# Tuning a nanobody against a bacterial DUF3037 protein

The target is a bacterial DUF3037 domain-containing protein.

Target sequence: MTQRAAASRSISYDFAVLRIVPHVYVGAFVPVGVIVHARTEEFIAMRAVEDAAALRERVSGIDHELLGRYLRACRAVAEGEPSAGPVALAPPSERFHWLTAPRSDVIQSSPIHAGLCDDPRKALDELYDRFVAIG

Starting nanobody, numbered sequentially rather than by an antibody scheme: QVQLVESGGGLVQPGGSLRLSCAASGFTISNYWMYWVRQAPGKGPEWLSHMTPGSGNTKYTDSVKGRFTISRDNAKNTLYLQMNSLKPDDTAVYYCVAQSPSIPDLLYWGQGTQVTVSS

Computed backbone of the complex, before any changes:
């Protein structure tokens, strides 16, 4: 059997943007994080603006320390840290579902979007730079 | 003061059924993520099922899907786990857990109830 150099592979992934919704009547959103899930790779990861000072630069009139705490807790779920709660013990697909589930409070998920990549970690960083790192 | 009290565990033969209850006080269960978690002897904790705040949508781990049913009674502020077709592998301590949707690292755990499936 002749061994060939591995071809770049295309990995299907899903992603969502975590957004602050400061006012229920306005369609405006402030993006603060990105979550990527690649089922075939058992991959899930999240990147977010978790520092209160950085959050203060993006949105006013809310508790930035509590918001940072919220986002750190969400990232702990994504990373499967057992102390983050029972869903952190679930497979990556269920953690992604939990993180992207509809909510009625200040932080909400965008719709889930699909993409192809050769490395889901790099896709996460690219999406974060594109949707979040403006500020 | 927040409290979760599980009940309904016990000894049951394979193929039998049990209904676990989790009575909550100090908060409204329909406002929280509610979970069932079990820990079998010599194993780590296992997420079994949860119910979303508000709408009450449910999810299950594959090993219990079709056999276990999570439900809640908001008037009694009580969560349930109906367990059917029980197997020896279901032997564990079963815990009720509540998680705040607005402060996700705020978790409340019950003390657990023992379920033993043996002939």
């Amino acid at each position: 059997m002749t061994q060939r150099a591995a071809a770049s592979r295309s990995i299907s992934y899903d992603f969502a943007v975590l957004r602050i919704v400061p006012h229920v009547y306005v369609g405006a959103f402030v993006p603060v994080g990105v979550i990527v899930h690649a089922r075939t790779e058992e991959f899930i990861a999240m990147r977010a603006v978790e520092d209160a000072a950085a959050l203060r630069e993006r949105v006013s009139g809310i508790d930035h320390e509590l918001l940072g705490r919220y986002l750190r807790a969400c990232r702990a779920v994504a990373e499967g840290e057992p102390s983050a709660g029972p869903v952190a013990l679930a497979p990556p697909s269920e953690r992604f579902h939990w993180l992207t589930a509809p909510r009625s409070d200040v932080i909400q998920s965008s719709p889930i979007h699909a993409g192809l990549c050769d490395d889901p970690r790099k896709a996460l960083d690219e999406l974060y730079d594109r949707f979040v790192a403006i500020g | 003061q927040v409290q979760l009290v599980e009940s309904g565990g016990g000894l049951v033969q394979p193929g039998g059924s049990l209904r676990l209850s989790c009575a909550a006080s100090g908060f409204t269960i329909s406002n929280y993520w509610m979970y069932w978690v079990r820990q079998a002897p010599g194993k780590g904790p296992e997420w079994l099922s949860h119910m979303t705040p508000g709408s009450g949508n449910t999810k299950y781990t594959d090993s219990v899907k079709g056999r276990f049913t999570i439900s809640r009674d908001n008037a009694k502020n009580t969560l349930y786990l109906q367990m059917n077709s029980l197997k020896p592998d279901d032997t564990a301590v079963y815990y009720c857990v509540a998680q705040s949707p607005s402060i996700p690292d705020l978790l409340y755990w019950g003390q657990g109830t023992q379920v033993t499936v043996s002939s």

All structures and outcomes here are a model's predictions, plausible but untested by experiment.

## Trial 1: Y35P and D105E

With Y35P in CDR1 and D105E in CDR3, predicted binding is much weaker than for the starting design, which serves as the reference. There, binder Y35 rests against target P86 and V87 and hydrogen-bonds to W98, while binder D105 forms a salt bridge with target R69. The variant cannot be placed reliably. Proline removes the aromatic ring and glutamate lengthens the acidic side chain, so either could be responsible.

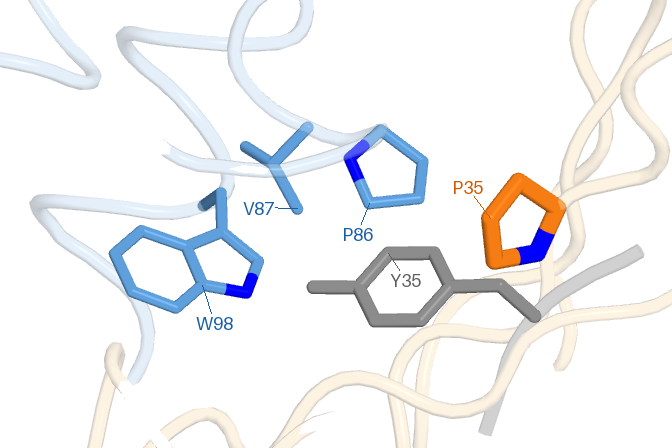
Y35P beside target P86, V87 and W98, with the old side chain gray, the new one orange and target residues blue. In every panel, a dashed line is a polar contact in that particular model; the text counts only contacts that most of the models share.

## Trial 2: Y35L and P104I

Combining Y35L in CDR1 with P104I in CDR3 makes the nanobody far less likely to bind, by the model. No dependable binding orientation emerges. Both replacements are hydrophobic, but leucine may cover target P86 and V87 less well than a flat ring, and isoleucine may reshape the loop where binder P104 meets target Y70 and A73.

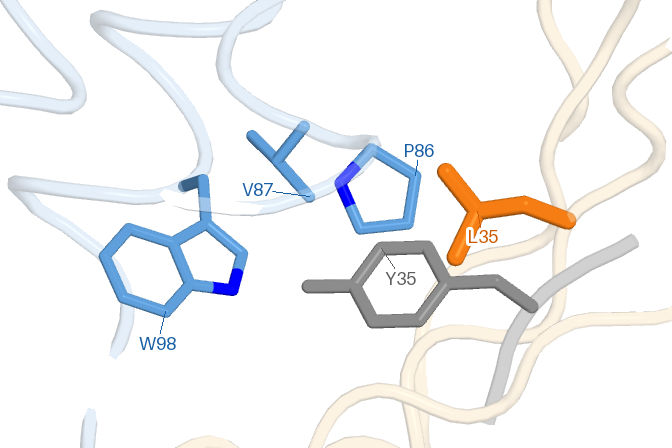
Y35L with target P86, V87 and W98.

## Trial 3: Q99I

The CDR3 replacement Q99I is predicted to destabilize the complex severely. In the reference, binder Q99 hydrogen-bonds to the backbone of target A84. Isoleucine's side chain cannot make that bond, and the variant has no convincing placement, suggesting that the glutamine helps anchor CDR3.

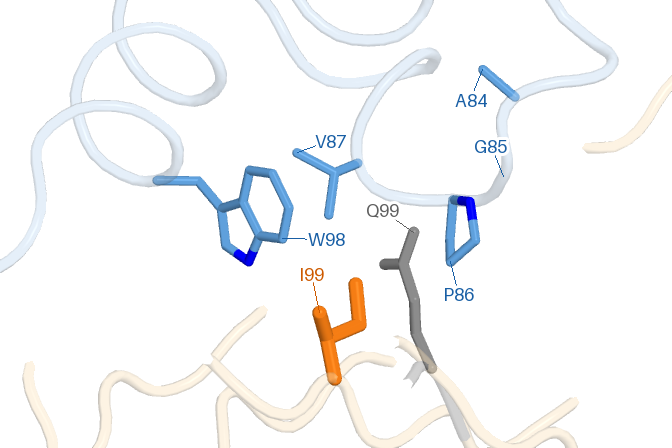
Q99I with target A84, G85, P86, V87 and W98.

## Trial 4: I103M and D105S

Carrying I103M and D105S in CDR3, the nanobody is expected to be a much weaker binder. Binder I103 only grazes target L66 and R69, whereas binder D105 pairs with the charge of R69. Losing that salt bridge is a plausible cause, but the replacements come together and the new interface is too uncertain to read.

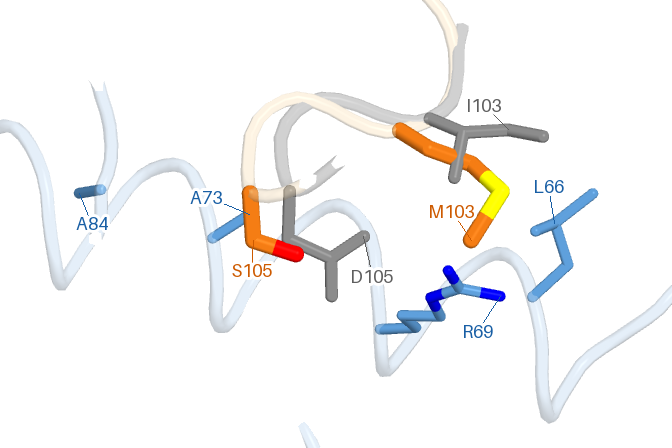
D105S and I103M laid onto the earlier design's pose, with target L66, R69, A73 and A84.

## Trial 5: P104L

P104L, in CDR3, weakens predicted binding. The proline lies against target Y70 and A73; leucine keeps Y70 but trades A73 for L66 and R69. Binder I103 and K59 gain contacts, yet binder V37 and W47 leave target P86, and binder Q99 loses its bond to target A84. The larger residue seems to shift the whole nanobody, so added local packing need not help.

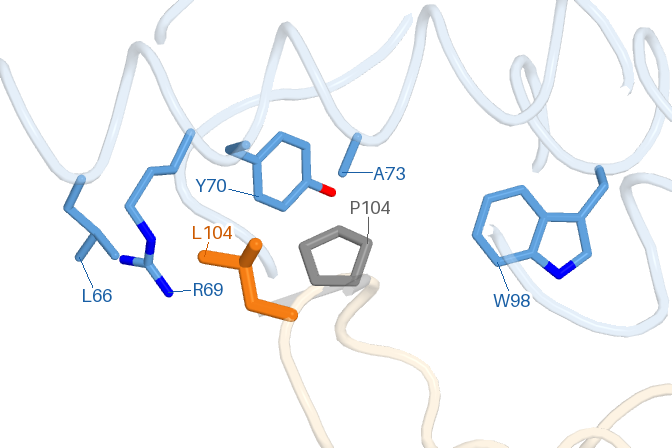
P104L with target L66, R69, Y70, A73 and W98.

## Trial 6: P104D

At the same position, P104D leaves the nanobody much less likely to bind, by the model. No trustworthy complex results. Aspartate probably pays twice, giving up proline's rigidity and bringing a charge to the largely nonpolar surface of target Y70 and A73. Nearby target R69 apparently does not compensate.

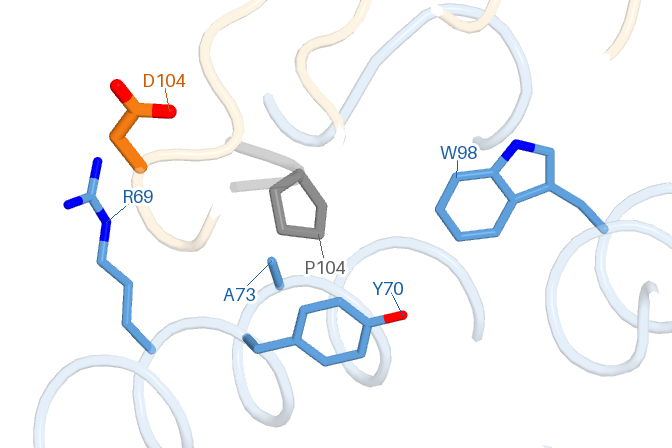
P104D laid onto the earlier design's pose, with target R69, Y70, A73 and W98.

## Trial 7: Q99R and S102R

Together, the CDR3 replacements Q99R and S102R make predicted binding far weaker. Binder Q99 holds the backbone of target A84, while binder S102 only brushes target Y70 and the target's own D105. The model cannot settle on a placement for the variant. A long, charged arginine may fit poorly at position 99, though this pair alone cannot establish that.

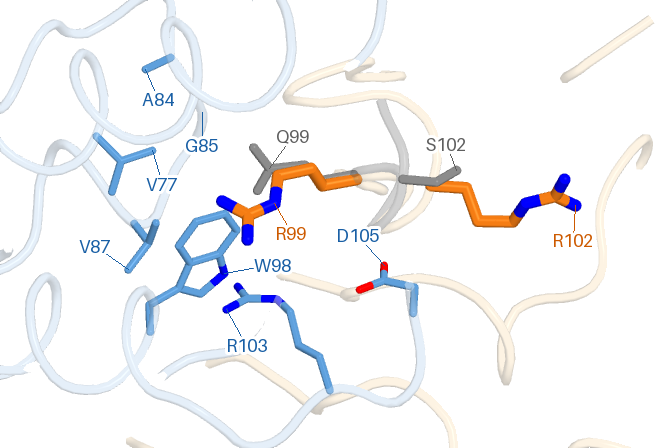
Q99R and S102R laid onto the earlier design's pose, with target residues including A84, W98, R103 and D105.

## Trial 8: T52E

T52E, in CDR2, is predicted to stabilize the complex. Threonine has no consistent contact with the target, whereas the longer glutamate reaches target H97 and forms a hydrogen bond. A carboxylate suits a histidine ring that can donate such a bond, and the gain appears to cost no existing contact. This design becomes the reference.

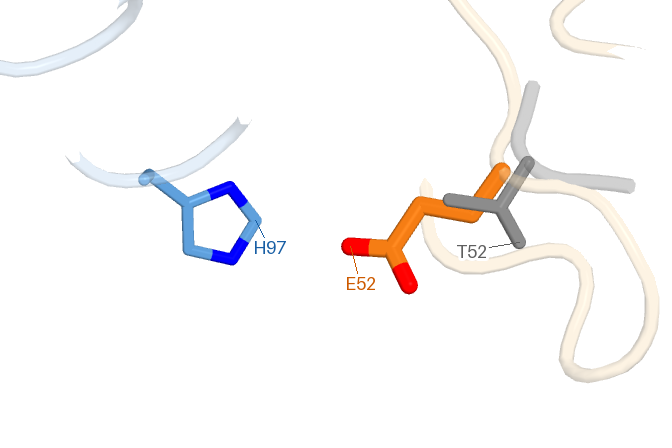
T52E with target H97.

## Trial 9: P101N

After P101N in CDR3, predicted binding is about the same. The proline skims target Y70, R103 and D105, and asparagine adds a hydrogen bond to target R103. That bond may merely offset the cost of shedding water or loosening the loop. The replacement is not kept in the reference.

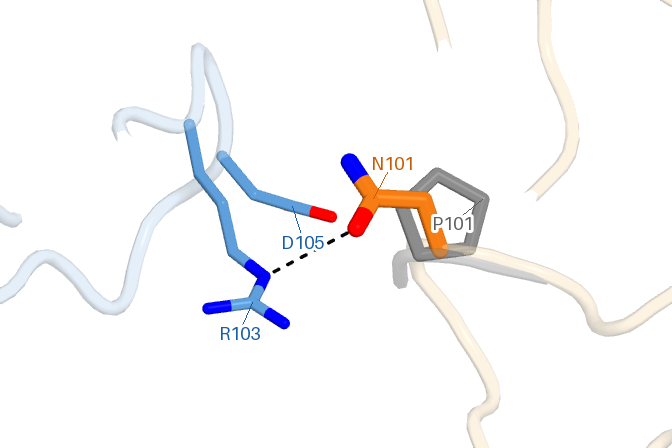
P101N with target R103 and D105.

## Trial 10: L107H

With L107H in CDR3, the nanobody is expected to be a stronger binder. Leucine touches target G85; histidine lies across G85 and P86 and hydrogen-bonds to the backbone of target S83. A flat, polar ring seems well suited to this stretch, where small residues leave the backbone accessible.

Elsewhere, binder W33 gains target H97, binder H50 gains target E94, and binder V37 moves from target P86 to L89. Binder W47 also leaves P86, and binder Y35 loses its hydrogen bond to target W98. The reference now carries T52E and L107H.

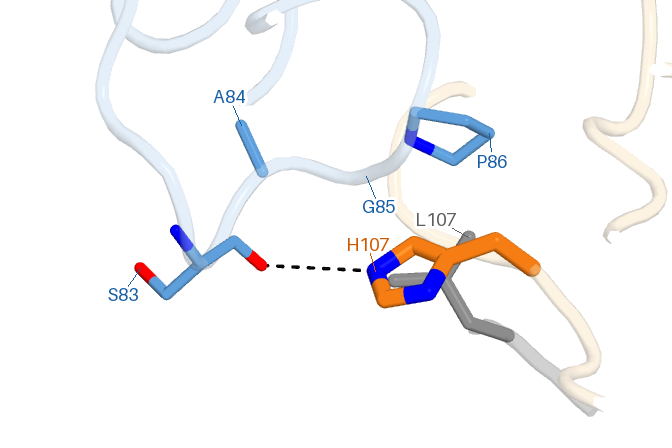
L107H with target S83, A84, G85 and P86.

## Trial 11: Y35W and S100R

Y35W in CDR1 and S100R in CDR3 are together predicted to destabilize the complex greatly. Local contacts do little to explain this: tryptophan still meets target P86 and V87, and arginine, like serine, hardly reaches target W98. The extra bulk may displace CDR3. Binder P101, I103 and H107 lose interactions with target R103, Y70 and S83 respectively, which new contacts from binder S102 and P104 apparently cannot make up for.

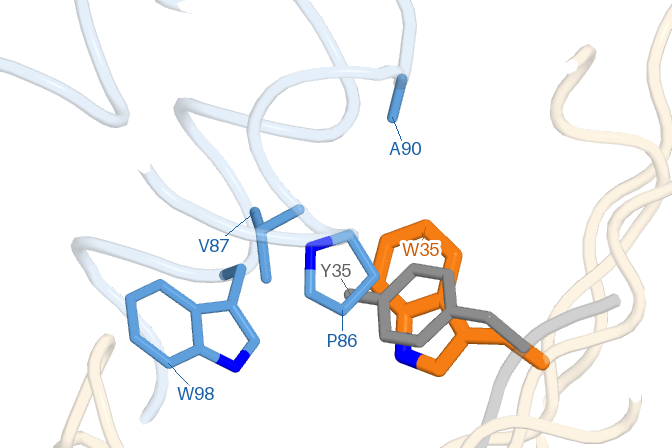
Y35W with target P86, V87, A90 and W98.

## Trial 12: S100V and P104T

The CDR3 pair S100V and P104T gives much weaker predicted binding. Binder P104 sits against target Y70, A73 and C74 in the reference, while threonine manages only a glancing contact with target L66. Valine finds no steady partner. The salt bridge to target R69 and contacts with target R103 and D105 also disappear. This fits a role for proline in shaping the loop, although valine may contribute to the loss.

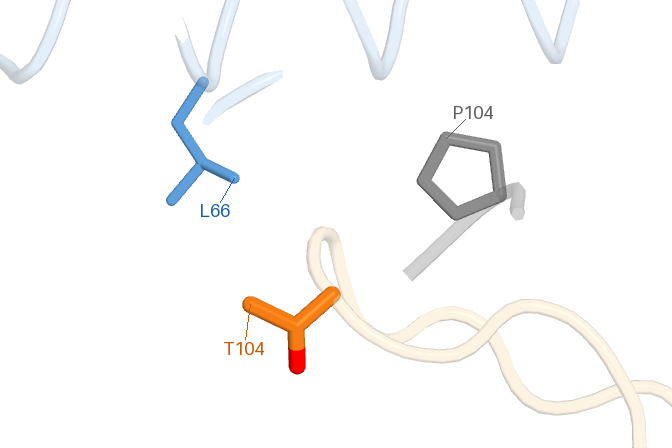
P104T with target L66, the old binder laid onto the new pose.

## Trial 13: P101V

P101V in CDR3 makes the nanobody less likely to bind, by the model. Valine keeps the hydrogen bond from the binder's backbone to target R103 and adds packing against that arginine, but neighboring binder S102 loses touch with target D105. These small changes do not clearly explain the result; a branched side chain may suit the loop's shape poorly.

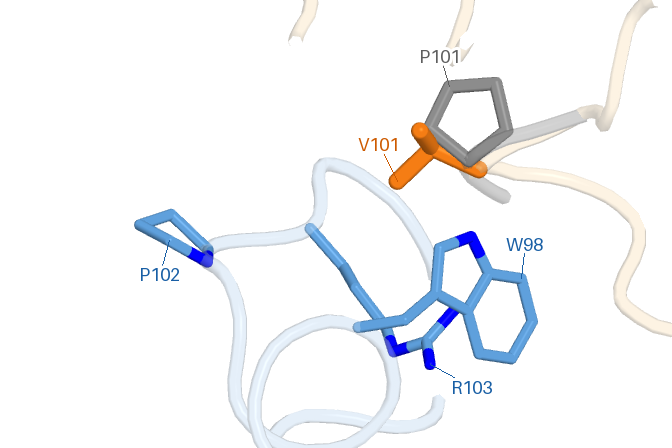
P101V with target W98, P102 and R103.

## Trial 14: D105A

A nanobody with D105A in CDR3 is expected to be a weaker binder. Aspartate forms the salt bridge with target R69 and touches A73, while alanine holds neither. Binder I103 and H107 also lose their links to target Y70 and S83, though binder P104 gains target W98. This single replacement suggests that the charge pair helps seat the surrounding loop.

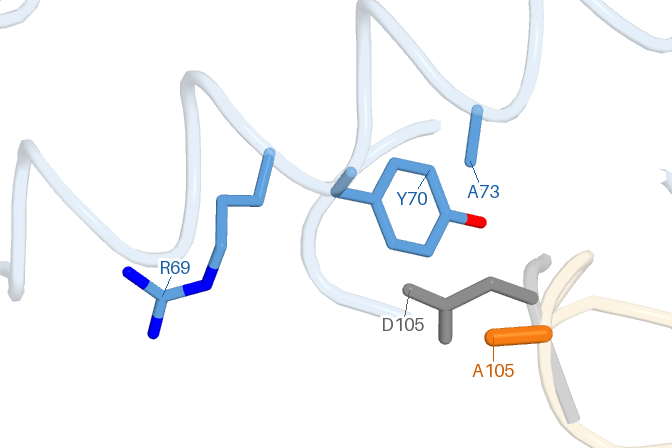
D105A with target R69, Y70 and A73.

## Trial 15: Y35F

Y35F in CDR1 leaves predicted binding essentially unchanged. Phenylalanine covers target P86 and V87 just as tyrosine does. The hydroxyl seems dispensable in this reference, which already lacks the hydrogen bond to target W98, so the six-membered ring is probably what matters. Tyrosine stays.

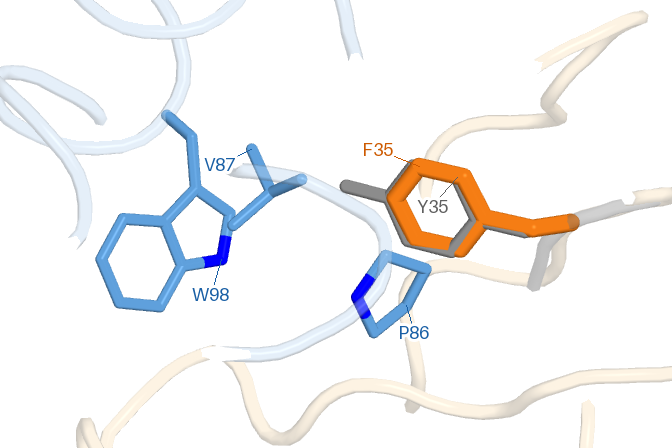
Y35F with target P86, V87 and W98.

## Trial 16: S102R

With S102R alone in CDR3, the nanobody is about as likely to bind as the reference, by the model. Both side chains touch target D105, and arginine forms no salt bridge despite the opposite charges. Its tolerance points toward Q99R as the problem in trial 7, although the reference has since changed. Serine is retained.

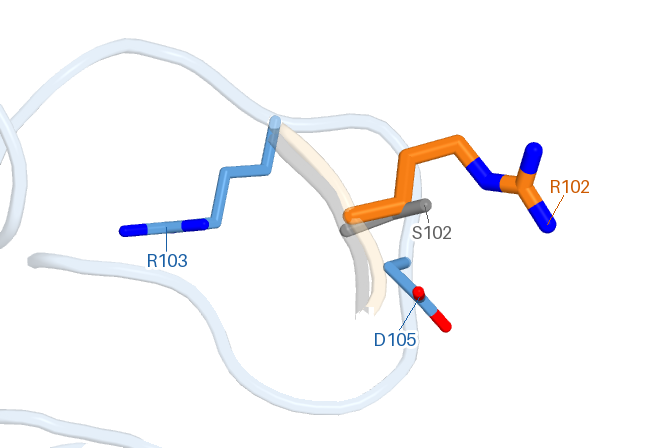
S102R with target R103 and D105.

## Trial 17: Y35Q and K59I

Pairing Y35Q in CDR1 with K59I in CDR2 is predicted to destabilize the complex sharply. No credible bound arrangement is found. Glutamine offers a polar amide where a ring covers target P86 and V87, and isoleucine cannot keep the salt bridge that binder K59 makes with target E94 in the reference. Their separate costs are unknown.

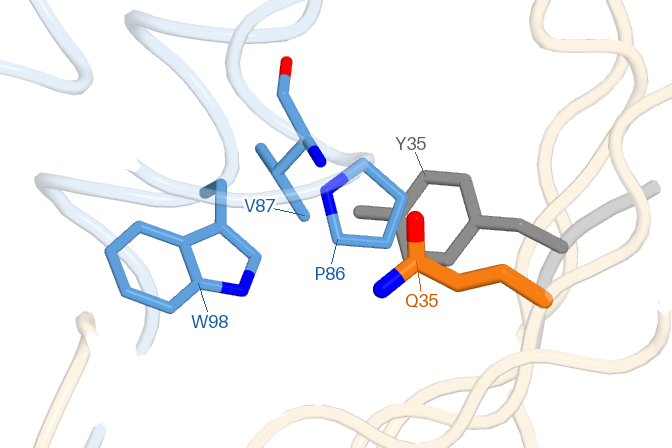
Y35Q with target P86, V87 and W98.

## Trial 18: V97G and P101N

With V97G and P101N in CDR3, predicted binding is stronger. Glycine gives up most of valine's contact with target P86. Asparagine keeps the backbone hydrogen bond to target R103, adds a side-chain bond and packing there, and bonds to the backbone of target P102. Binder Q99 shifts from target P86 to G85 and hydrogen-bonds to the backbone of target A84 and V87, while binder S102 and P104 lose contact with target D105 and A73 respectively.

Glycine may give the loop room to settle. However, P101N alone makes little difference on the earlier reference and V97G is never tried alone, so neither can take sole credit. Both are carried forward.

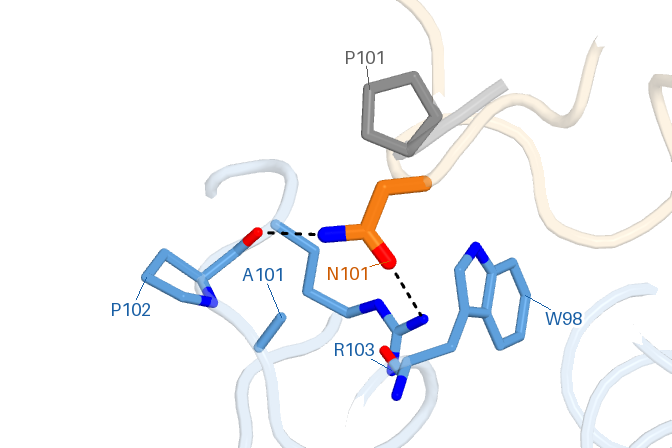
P101N with target W98, A101, P102 and R103.

## The resulting design

The best design overall comes from trial 18 and carries T52E, V97G, P101N and L107H. Its predicted binding is far stronger than that of the starting nanobody, and the model is confident in its interface.

Final sequence: QVQLVESGGGLVQPGGSLRLSCAASGFTISNYWMYWVRQAPGKGPEWLSHMEPGSGNTKYTDSVKGRFTISRDNAKNTLYLQMNSLKPDDTAVYYCGAQSNSIPDLHYWGQGTQVTVSS

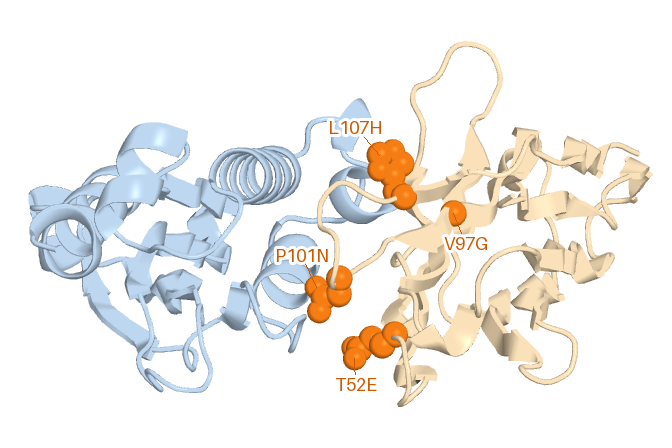
The whole final complex, with the target pale blue, the binder pale orange and side chains that differ from the start as orange spheres.

## What this target wants from a binder

The predictions favor aromatic and nonpolar cover for the target's hydrophobic surface. Binder Y35 meets target P86 and V87, framework residues V37, P45, W47 and W109 gather around target L89, and binder W33 lies on target H97, W98 and A101. Tyrosine or phenylalanine serves at position 35; every other residue tried there fares badly, though always alongside a second replacement.

Around that surface, the model favors well-placed polar groups. Binder E52 reaches target H97, binder D105 pairs with target R69, and binder Q99 and H107 bond to the target backbone around A84. Binder N101 engages target P102 and R103, with a predicted gain when accompanied by G97. Binder K59 pairs with target E94, though its contribution is not isolated.

In CDR3, the predictions favor keeping proline at 104, against target Y70 and C74, while position 102 accepts serine or arginine. They argue against replacing Q99, removing the acid at 105, placing leucine or aspartate at 104, or using valine at 101. Extra hydrophobic contact in this loop appears to be a poor trade for its shape and polar anchors.